# Side-chain replacements in a minibinder against a Spo0E family phosphatase

The target is an aspartyl-phosphate phosphatase Spo0E family protein from Bacillaceae.

Target sequence: MIKTSKSILFKKYNEQIECLRSEMIRTARVLGLNHPKVLYYSREIDRRHNDLIRLKEDGITGLDG

Starting binder sequence: SLLERLRDRARGASSPEQLYYLSDFFLSVVKNVPVDDKEADRVLKEFEKKADDLVKTMDLSEEEKETVKSIRKILKKIAERIKYIAEEAAANN

Predicted complex (target, then binder):
Amino acid sequence: MIKTSKSILFKKYNEQIECLRSEMIRTARVLGLNHPKVLYYSREIDRRHNDLIRLKEDGITGLDG
Amino acid sequence: SLLERLRDRARGASSPEQLYYLSDFFLSVVKNVPVDDKEADRVLKEFEKKADDLVKTMDLSEEEKETVKSIRKILKKIAERIKYIAEEAAANN
């Protein structure tokens, strides 16, 4: 079913975010909040958040309508 | 720093959904990573201001209104966490 493709991608992006969050937290606890890897993870998390927002907007613009 | 990045991202948020993701991320930071309570509180104030600005300046859908309610609940949890951190810092003096 076509709707399951969007559900799969939504789930994939959320799983990536949870993984990136966990890695960022682990890194921050070991190496410090201002470590470059922490900032790298935060930028990657932002990208996935934008992917989720874009996925919702694509559905609004016509995939379902 | 990460907190400065969060502050800047909140200032630039253009929708309740974007601010929601940032708020949830901020909560995970204050719960799990040692942070300076005064810096975190300043960032929290920026999130609160942005949530209010979105409500005042946008014609929000019913879904977006629900998102703002969720944001405010998250921000309350962040505030409680920051207060706890501040109280522990004072107690250790």

All structures here are models, and the effects on binding are computed estimates that no experiment has tested.

## 1. Tyrosine 21 to phenylalanine, asparagine 32 to glutamine

With these two binder replacements, predicted affinity is about unchanged. The ring at position 21 keeps target His49 but trades Leu52 and Ile53 for Ile17 and Ile45. Gln32, like the shorter asparagine, rests against target Ile25 and makes a backbone hydrogen bond with Arg29. The starting sequence remains the working design.

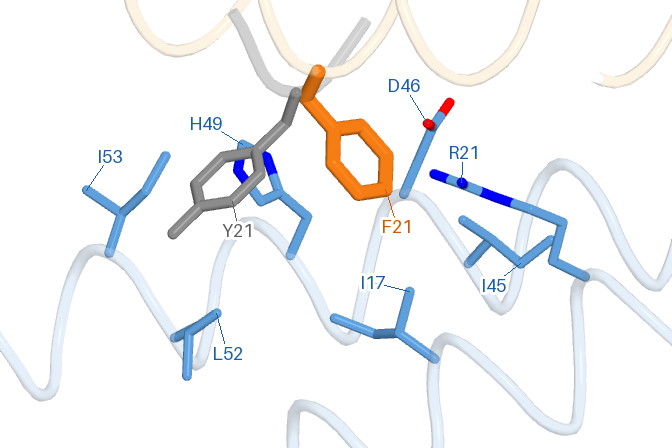
Tyrosine 21 to phenylalanine, with the old side chain gray, the new one orange, and target residues including Ile17, Ile45 and His49 blue. Throughout, dashed lines are the polar contacts of just the one model drawn; the text follows the consensus of the predictions, so the two can differ.

## 2. Asparagine 32 to glutamine, glutamate 80 to alanine

This pair is computed to be unfavorable. Gln32 again preserves the contacts with target Ile25 and Arg29, while position 80, on the binder's fourth helix, has no lasting contact before or after. The contacts do not explain the loss.

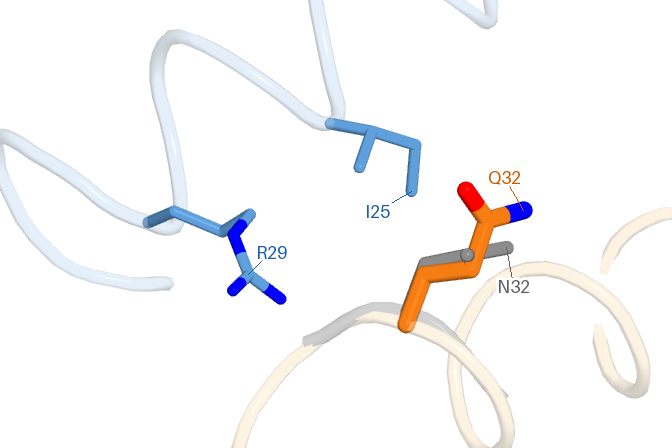
Asparagine 32 to glutamine beside target Ile25 and Arg29.

## 3. Leucine 2 to tyrosine, leucine 3 to lysine

Predicted affinity is lower for this variant of the first helix. Tyr2 retains leucine's contacts with target Met24 and Leu33 and adds Ser42, while Lys3 gives up a glancing contact with Leu33. A charge near this hydrophobic patch may be costly, but the two effects are not separated.

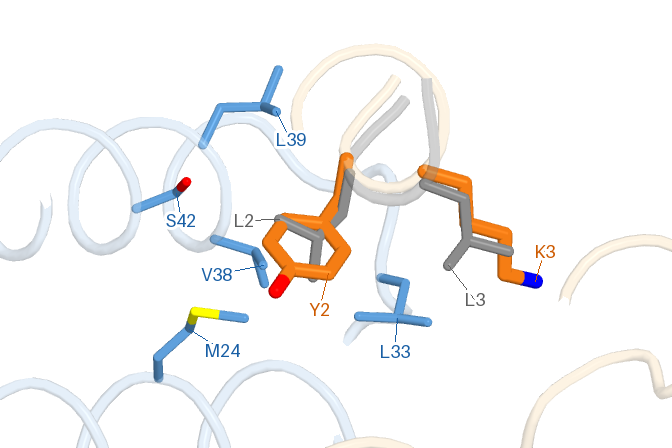
Leucine 2 to tyrosine and leucine 3 to lysine, near target Met24, Leu33 and Ser42.

## 4. Tyrosine 21 to phenylalanine, phenylalanine 25 to isoleucine

Predicted affinity is much higher, and this variant becomes the working design. Phe21 lies against target Ile17, Ile45 and His49, as in variant 1. Where Phe25 touched target Arg21, Met24, Ser42 and Ile45, the binder's Ile25 touches only Arg21. Binder Leu2 also gains a backbone-to-backbone hydrogen bond with target Leu33.

A smaller side chain in the middle of the second helix may let the surfaces settle together despite making fewer contacts itself. Variant 1 points toward position 25 as the cause, although it carries another replacement and so cannot isolate it.

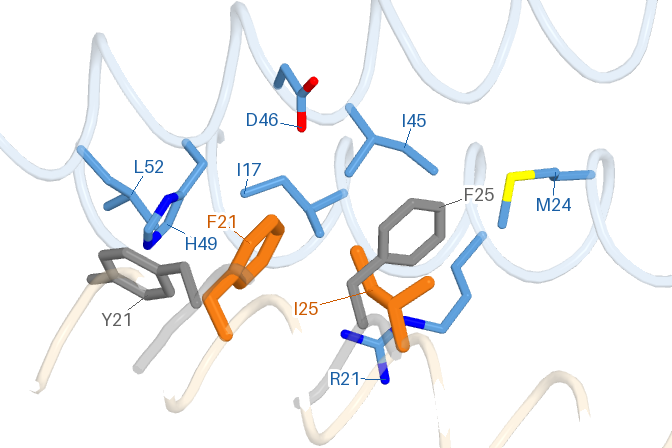
Tyrosine 21 to phenylalanine and phenylalanine 25 to isoleucine, facing target Ile17, Arg21, Ile45 and His49.

## 5. Glutamate 17 to asparagine, glutamine 18 to lysine

The computed effect is roughly neutral, so neither replacement is kept. Asn17 loses glutamate's salt bridge to target Lys56 and hydrogen bond to His49. Lys18 leans on His49, which glutamine only grazed, perhaps offsetting that loss.

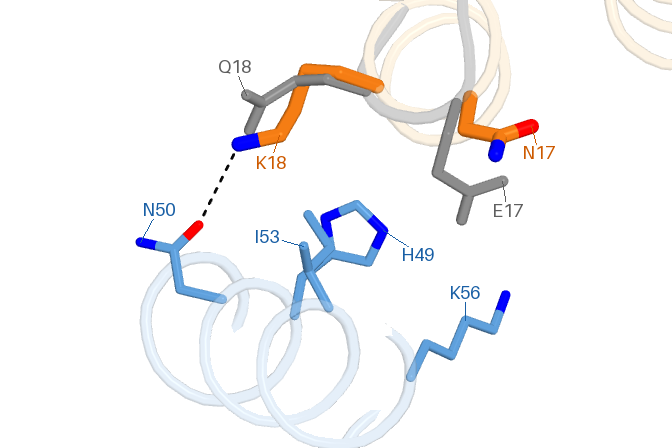
Glutamate 17 to asparagine and glutamine 18 to lysine, with target His49, Asn50, Ile53 and Lys56.

## 6. Arginine 5 to tyrosine, isoleucine 25 to arginine

Predicted affinity stays about level, and the working design stands. Tyr5 turns arginine's salt bridge with target Asp46 into a hydrogen bond. Arg25 leaves target Arg21 for Met24 and Ile45, hydrogen-bonds to Ser42 and forms its own salt bridge with Asp46. One arginine seems to take over the other's job.

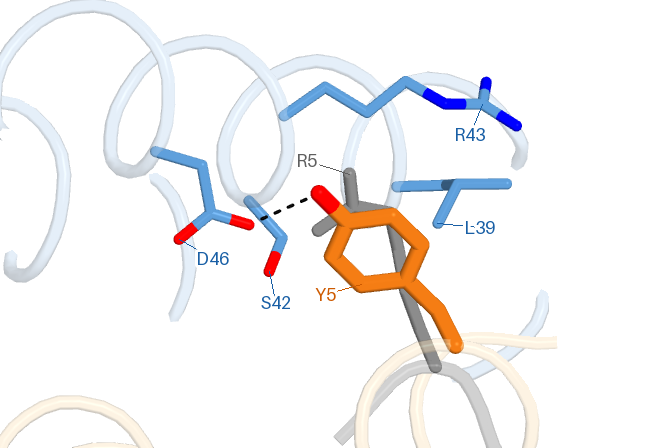
Arginine 5 to tyrosine among target Leu39, Ser42, Arg43 and Asp46.

## 7. Leucine 2 to valine, valine 33 to isoleucine

These replacements are computed to be strongly unfavorable, and the binder can no longer be placed reliably. In the working design, Leu2 contacts target Met24, Leu33 and Val38, and Val33 contacts target Ile25, Ala28 and Leu33. Shortening one side chain and enlarging the other may spoil the fit around Leu33.

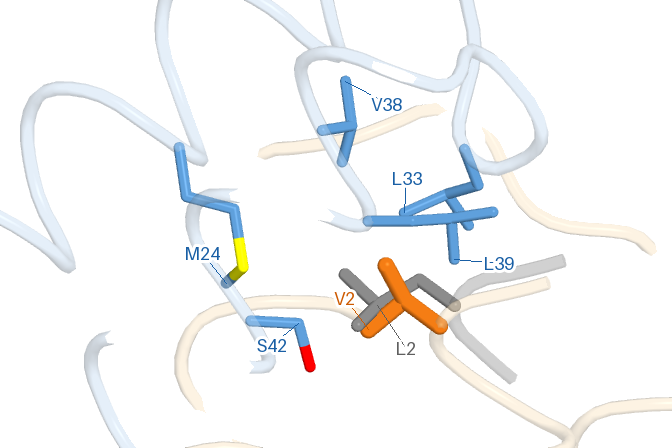
Leucine 2 to valine, with target Met24, Leu33 and Val38.

## 8. Arginine 5 to tryptophan, serine 28 to tryptophan, asparagine 32 to aspartate

Predicted affinity is far lower, with no trustworthy model of the complex. Tryptophan cannot reproduce Arg5's salt bridge to target Asp46. The variant also adds bulk where Ser28 skims target Arg21 and Ile25, and charge where Asn32 meets that same isoleucine. Any of these could contribute.

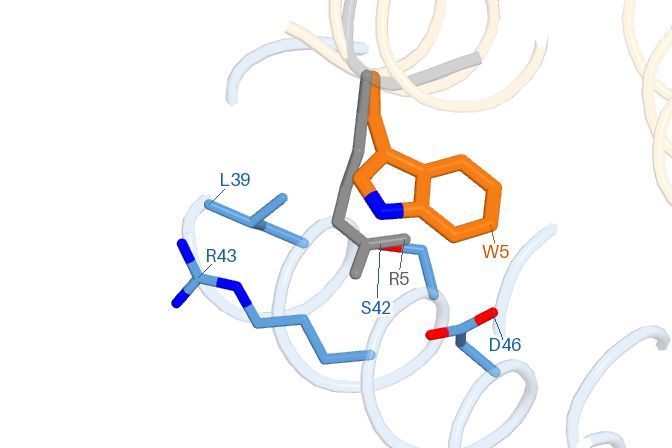
Arginine 5 to tryptophan near target Ser42, Arg43 and Asp46.

## 9. Leucine 2 to tyrosine, asparagine 32 to glutamine

This combination is computed to be favorable and joins the working design. Tyr2 keeps target Met24 and Leu33, exchanges Val38 for Leu39 and Ser42, and makes its backbone hydrogen bond with Asn34 instead of Leu33. Gln32 preserves asparagine's contacts, and binder Val29 now reaches target Leu33.

Both replacements appeared in unfavorable variants earlier. Their value may depend on the accompanying replacements, or on having Phe21 and Ile25 in the binder.

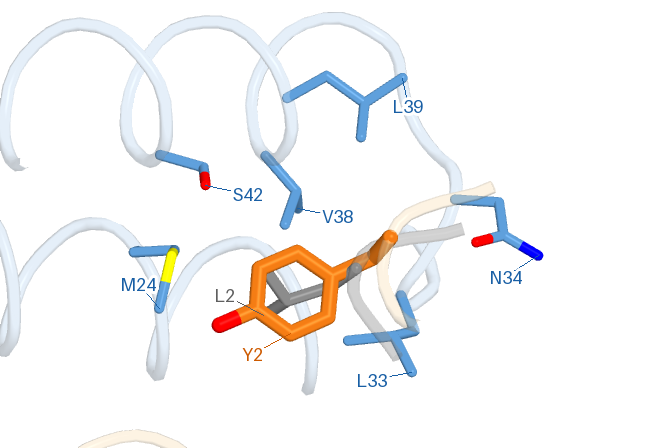
Leucine 2 to tyrosine, with target Met24, Leu33, Asn34, Leu39 and Ser42.

## 10. Arginine 5 to tryptophan, valine 29 to aspartate

The result is a much lower predicted affinity and an uncertain binding arrangement. Arg5's pairing with target Asp46 is again removed, and a carboxylate replaces the valine lying against target Leu33. Burying an unpaired charge is generally expensive, so either replacement could be responsible.

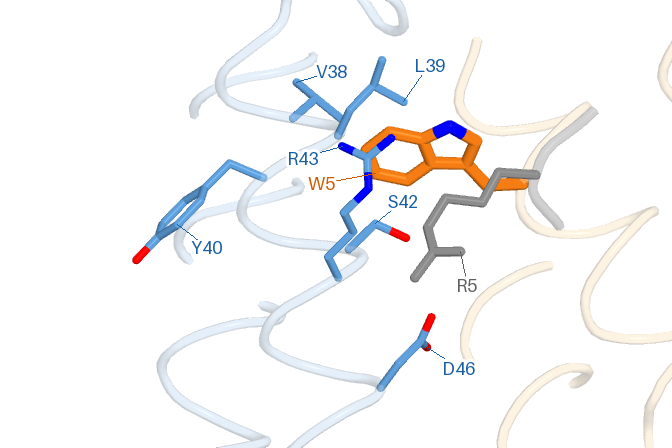
Arginine 5 to tryptophan, overlaid on the earlier design's pose near target Ser42, Arg43 and Asp46.

## 11. Leucine 3 to tyrosine, glutamate 17 to leucine, lysine 83 to glutamate

Predicted affinity is higher, and all three replacements carry forward. Leu17 exchanges the salt bridge with target Lys56 for nonpolar contact with Ile53. Nearby, binder Phe21 shifts from target Ile17 and Ile45 to Leu52 and Ile53. Tyr3 touches target Leu33 as leucine did, and position 83 still has no stable contact.

Better hydrophobic cover of Ile53 is a plausible reason, though no single replacement can be credited.

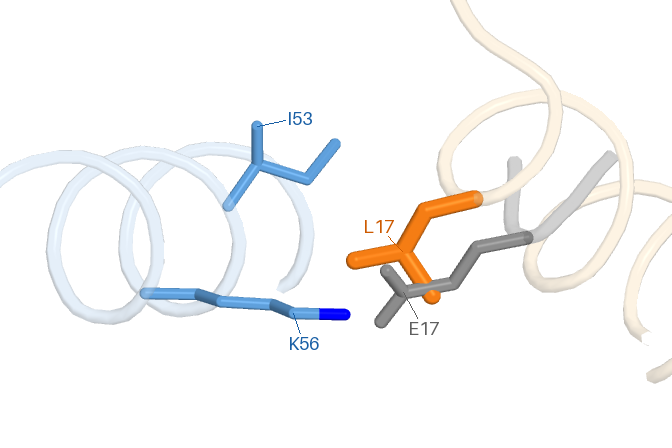
Glutamate 17 to leucine beside target Ile53 and Lys56.

## 12. Phenylalanine 21 to tyrosine, isoleucine 25 to tryptophan

Together these are computed to be highly unfavorable. Tyr21 keeps target His49, Leu52 and Ile53. Trp25 retains target Arg21 and Ile45, loses His49 and adds Met24 and Ile25. Meanwhile, the binder's first helix loses packing against target Val38, Leu39 and Ser42.

The large ring may prop the surfaces apart, which would fit variant 4, but the restored hydroxyl at position 21 could also matter.

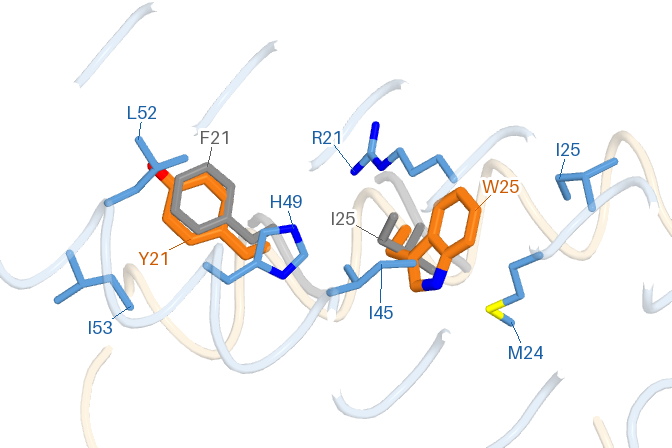
Phenylalanine 21 to tyrosine and isoleucine 25 to tryptophan, facing target Arg21, Met24, Ile45 and His49.

## 13. Leucine 17 to lysine, glutamine 32 to tryptophan

Predicted affinity is sharply lower, and no dependable complex emerges. Lysine brings charge to where Leu17 covers target Ile53, while tryptophan may be too large for Gln32's place by target Ile25 and Arg29.

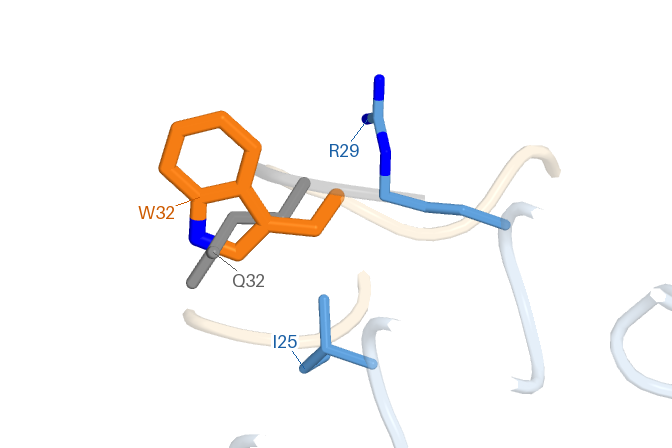
Glutamine 32 to tryptophan, superimposed on the earlier design's pose beside target Ile25 and Arg29.

## 14. Arginine 9 to glutamine, glutamate 63 to arginine

This variant has lower predicted affinity. Gln9 offers target Asp46 a hydrogen bond in place of a salt bridge. Arg63 loses glutamate's pairing with target Lys56 and only brushes Asp64 and Gly65. Weaker charge complementarity is the likely cause.

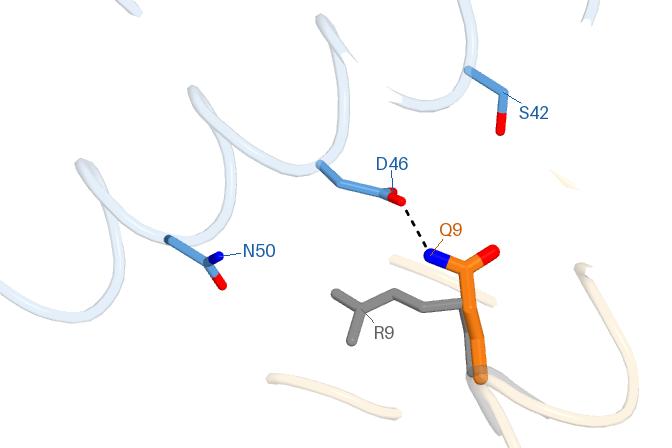
Arginine 9 to glutamine, with target Ser42, Asp46 and Asn50.

## 15. Phenylalanine 21 to histidine, valine 33 to glycine

The pair is computed to be very unfavorable, leaving the binder's position unresolved. Histidine is more polar than the phenylalanine that meets target His49, Leu52 and Ile53, and glycine removes the side chain resting on target Ile25 and Ala28. Both hydrophobic patches probably suffer.

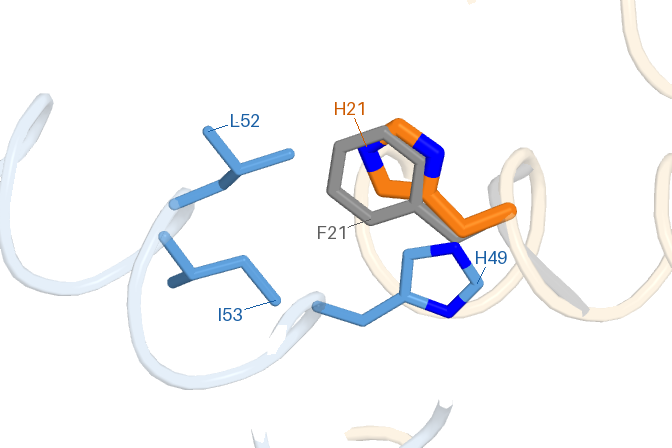
Phenylalanine 21 to histidine, placed on the earlier design's pose by target His49, Leu52 and Ile53.

## 16. Serine 1 to phenylalanine, glutamine 18 to isoleucine

Here predicted affinity is much lower, and the modeled placement is unreliable. In the working design, Ser1 grazes target Asn34 and Leu39, and Gln18 lies against Ile53. These contacts give no clear reason why more hydrophobic side chains fare so poorly.

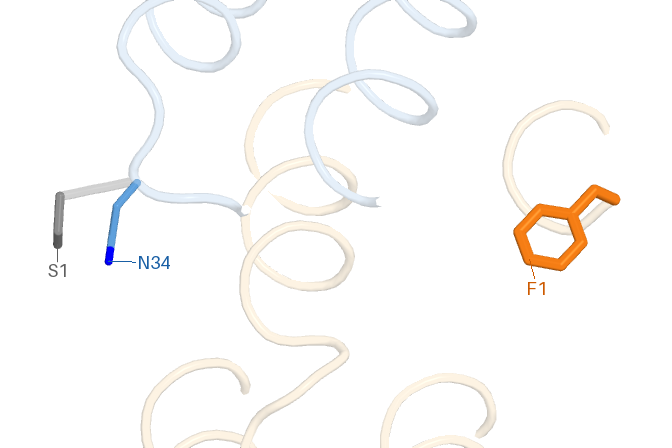
Serine 1 to phenylalanine, overlaid on the earlier design's pose near target Asn34.

## What the predictions favor

The best design is variant 11, with far higher predicted affinity than the start. It carries the new residues Tyr2, Tyr3, Leu17, Phe21, Ile25, Gln32 and Glu83.

Final binder sequence: SYYERLRDRARGASSPLQLYFLSDIFLSVVKQVPVDDKEADRVLKEFEKKADDLVKTMDLSEEEKETVKSIRKILKKIAERIEYIAEEAAANN

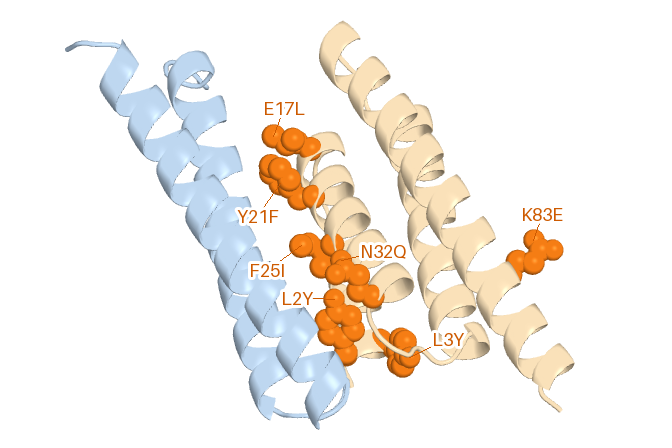
The whole final complex, with the target pale blue, the binder pale orange, and side chains that differ from the start as orange spheres.

The predictions favor hydrophobic cover at both ends of the site. At one end, binder Tyr2 and Tyr3 meet target Leu33, while Gln32 and Val33 rest on target Ile25. At the other, binder Leu17, Gln18 and Phe21 gather around target Ile53. Between them, binder position 25 does well with isoleucine, or with arginine when paired with Tyr5.

They also favor complementary polar partners: binder Arg5 and Arg9 for target Asp46, Asp24 and Ser28 for target Arg21, and Glu63 for target Lys56.

Because the replacements come in groups, the cautions are tentative. The models disfavor a large aromatic at binder position 25 alongside Tyr21, tryptophan at 5 or 32, charges near target Leu33, resizing Val33, and adding hydrophobic bulk at positions 1 and 18 together.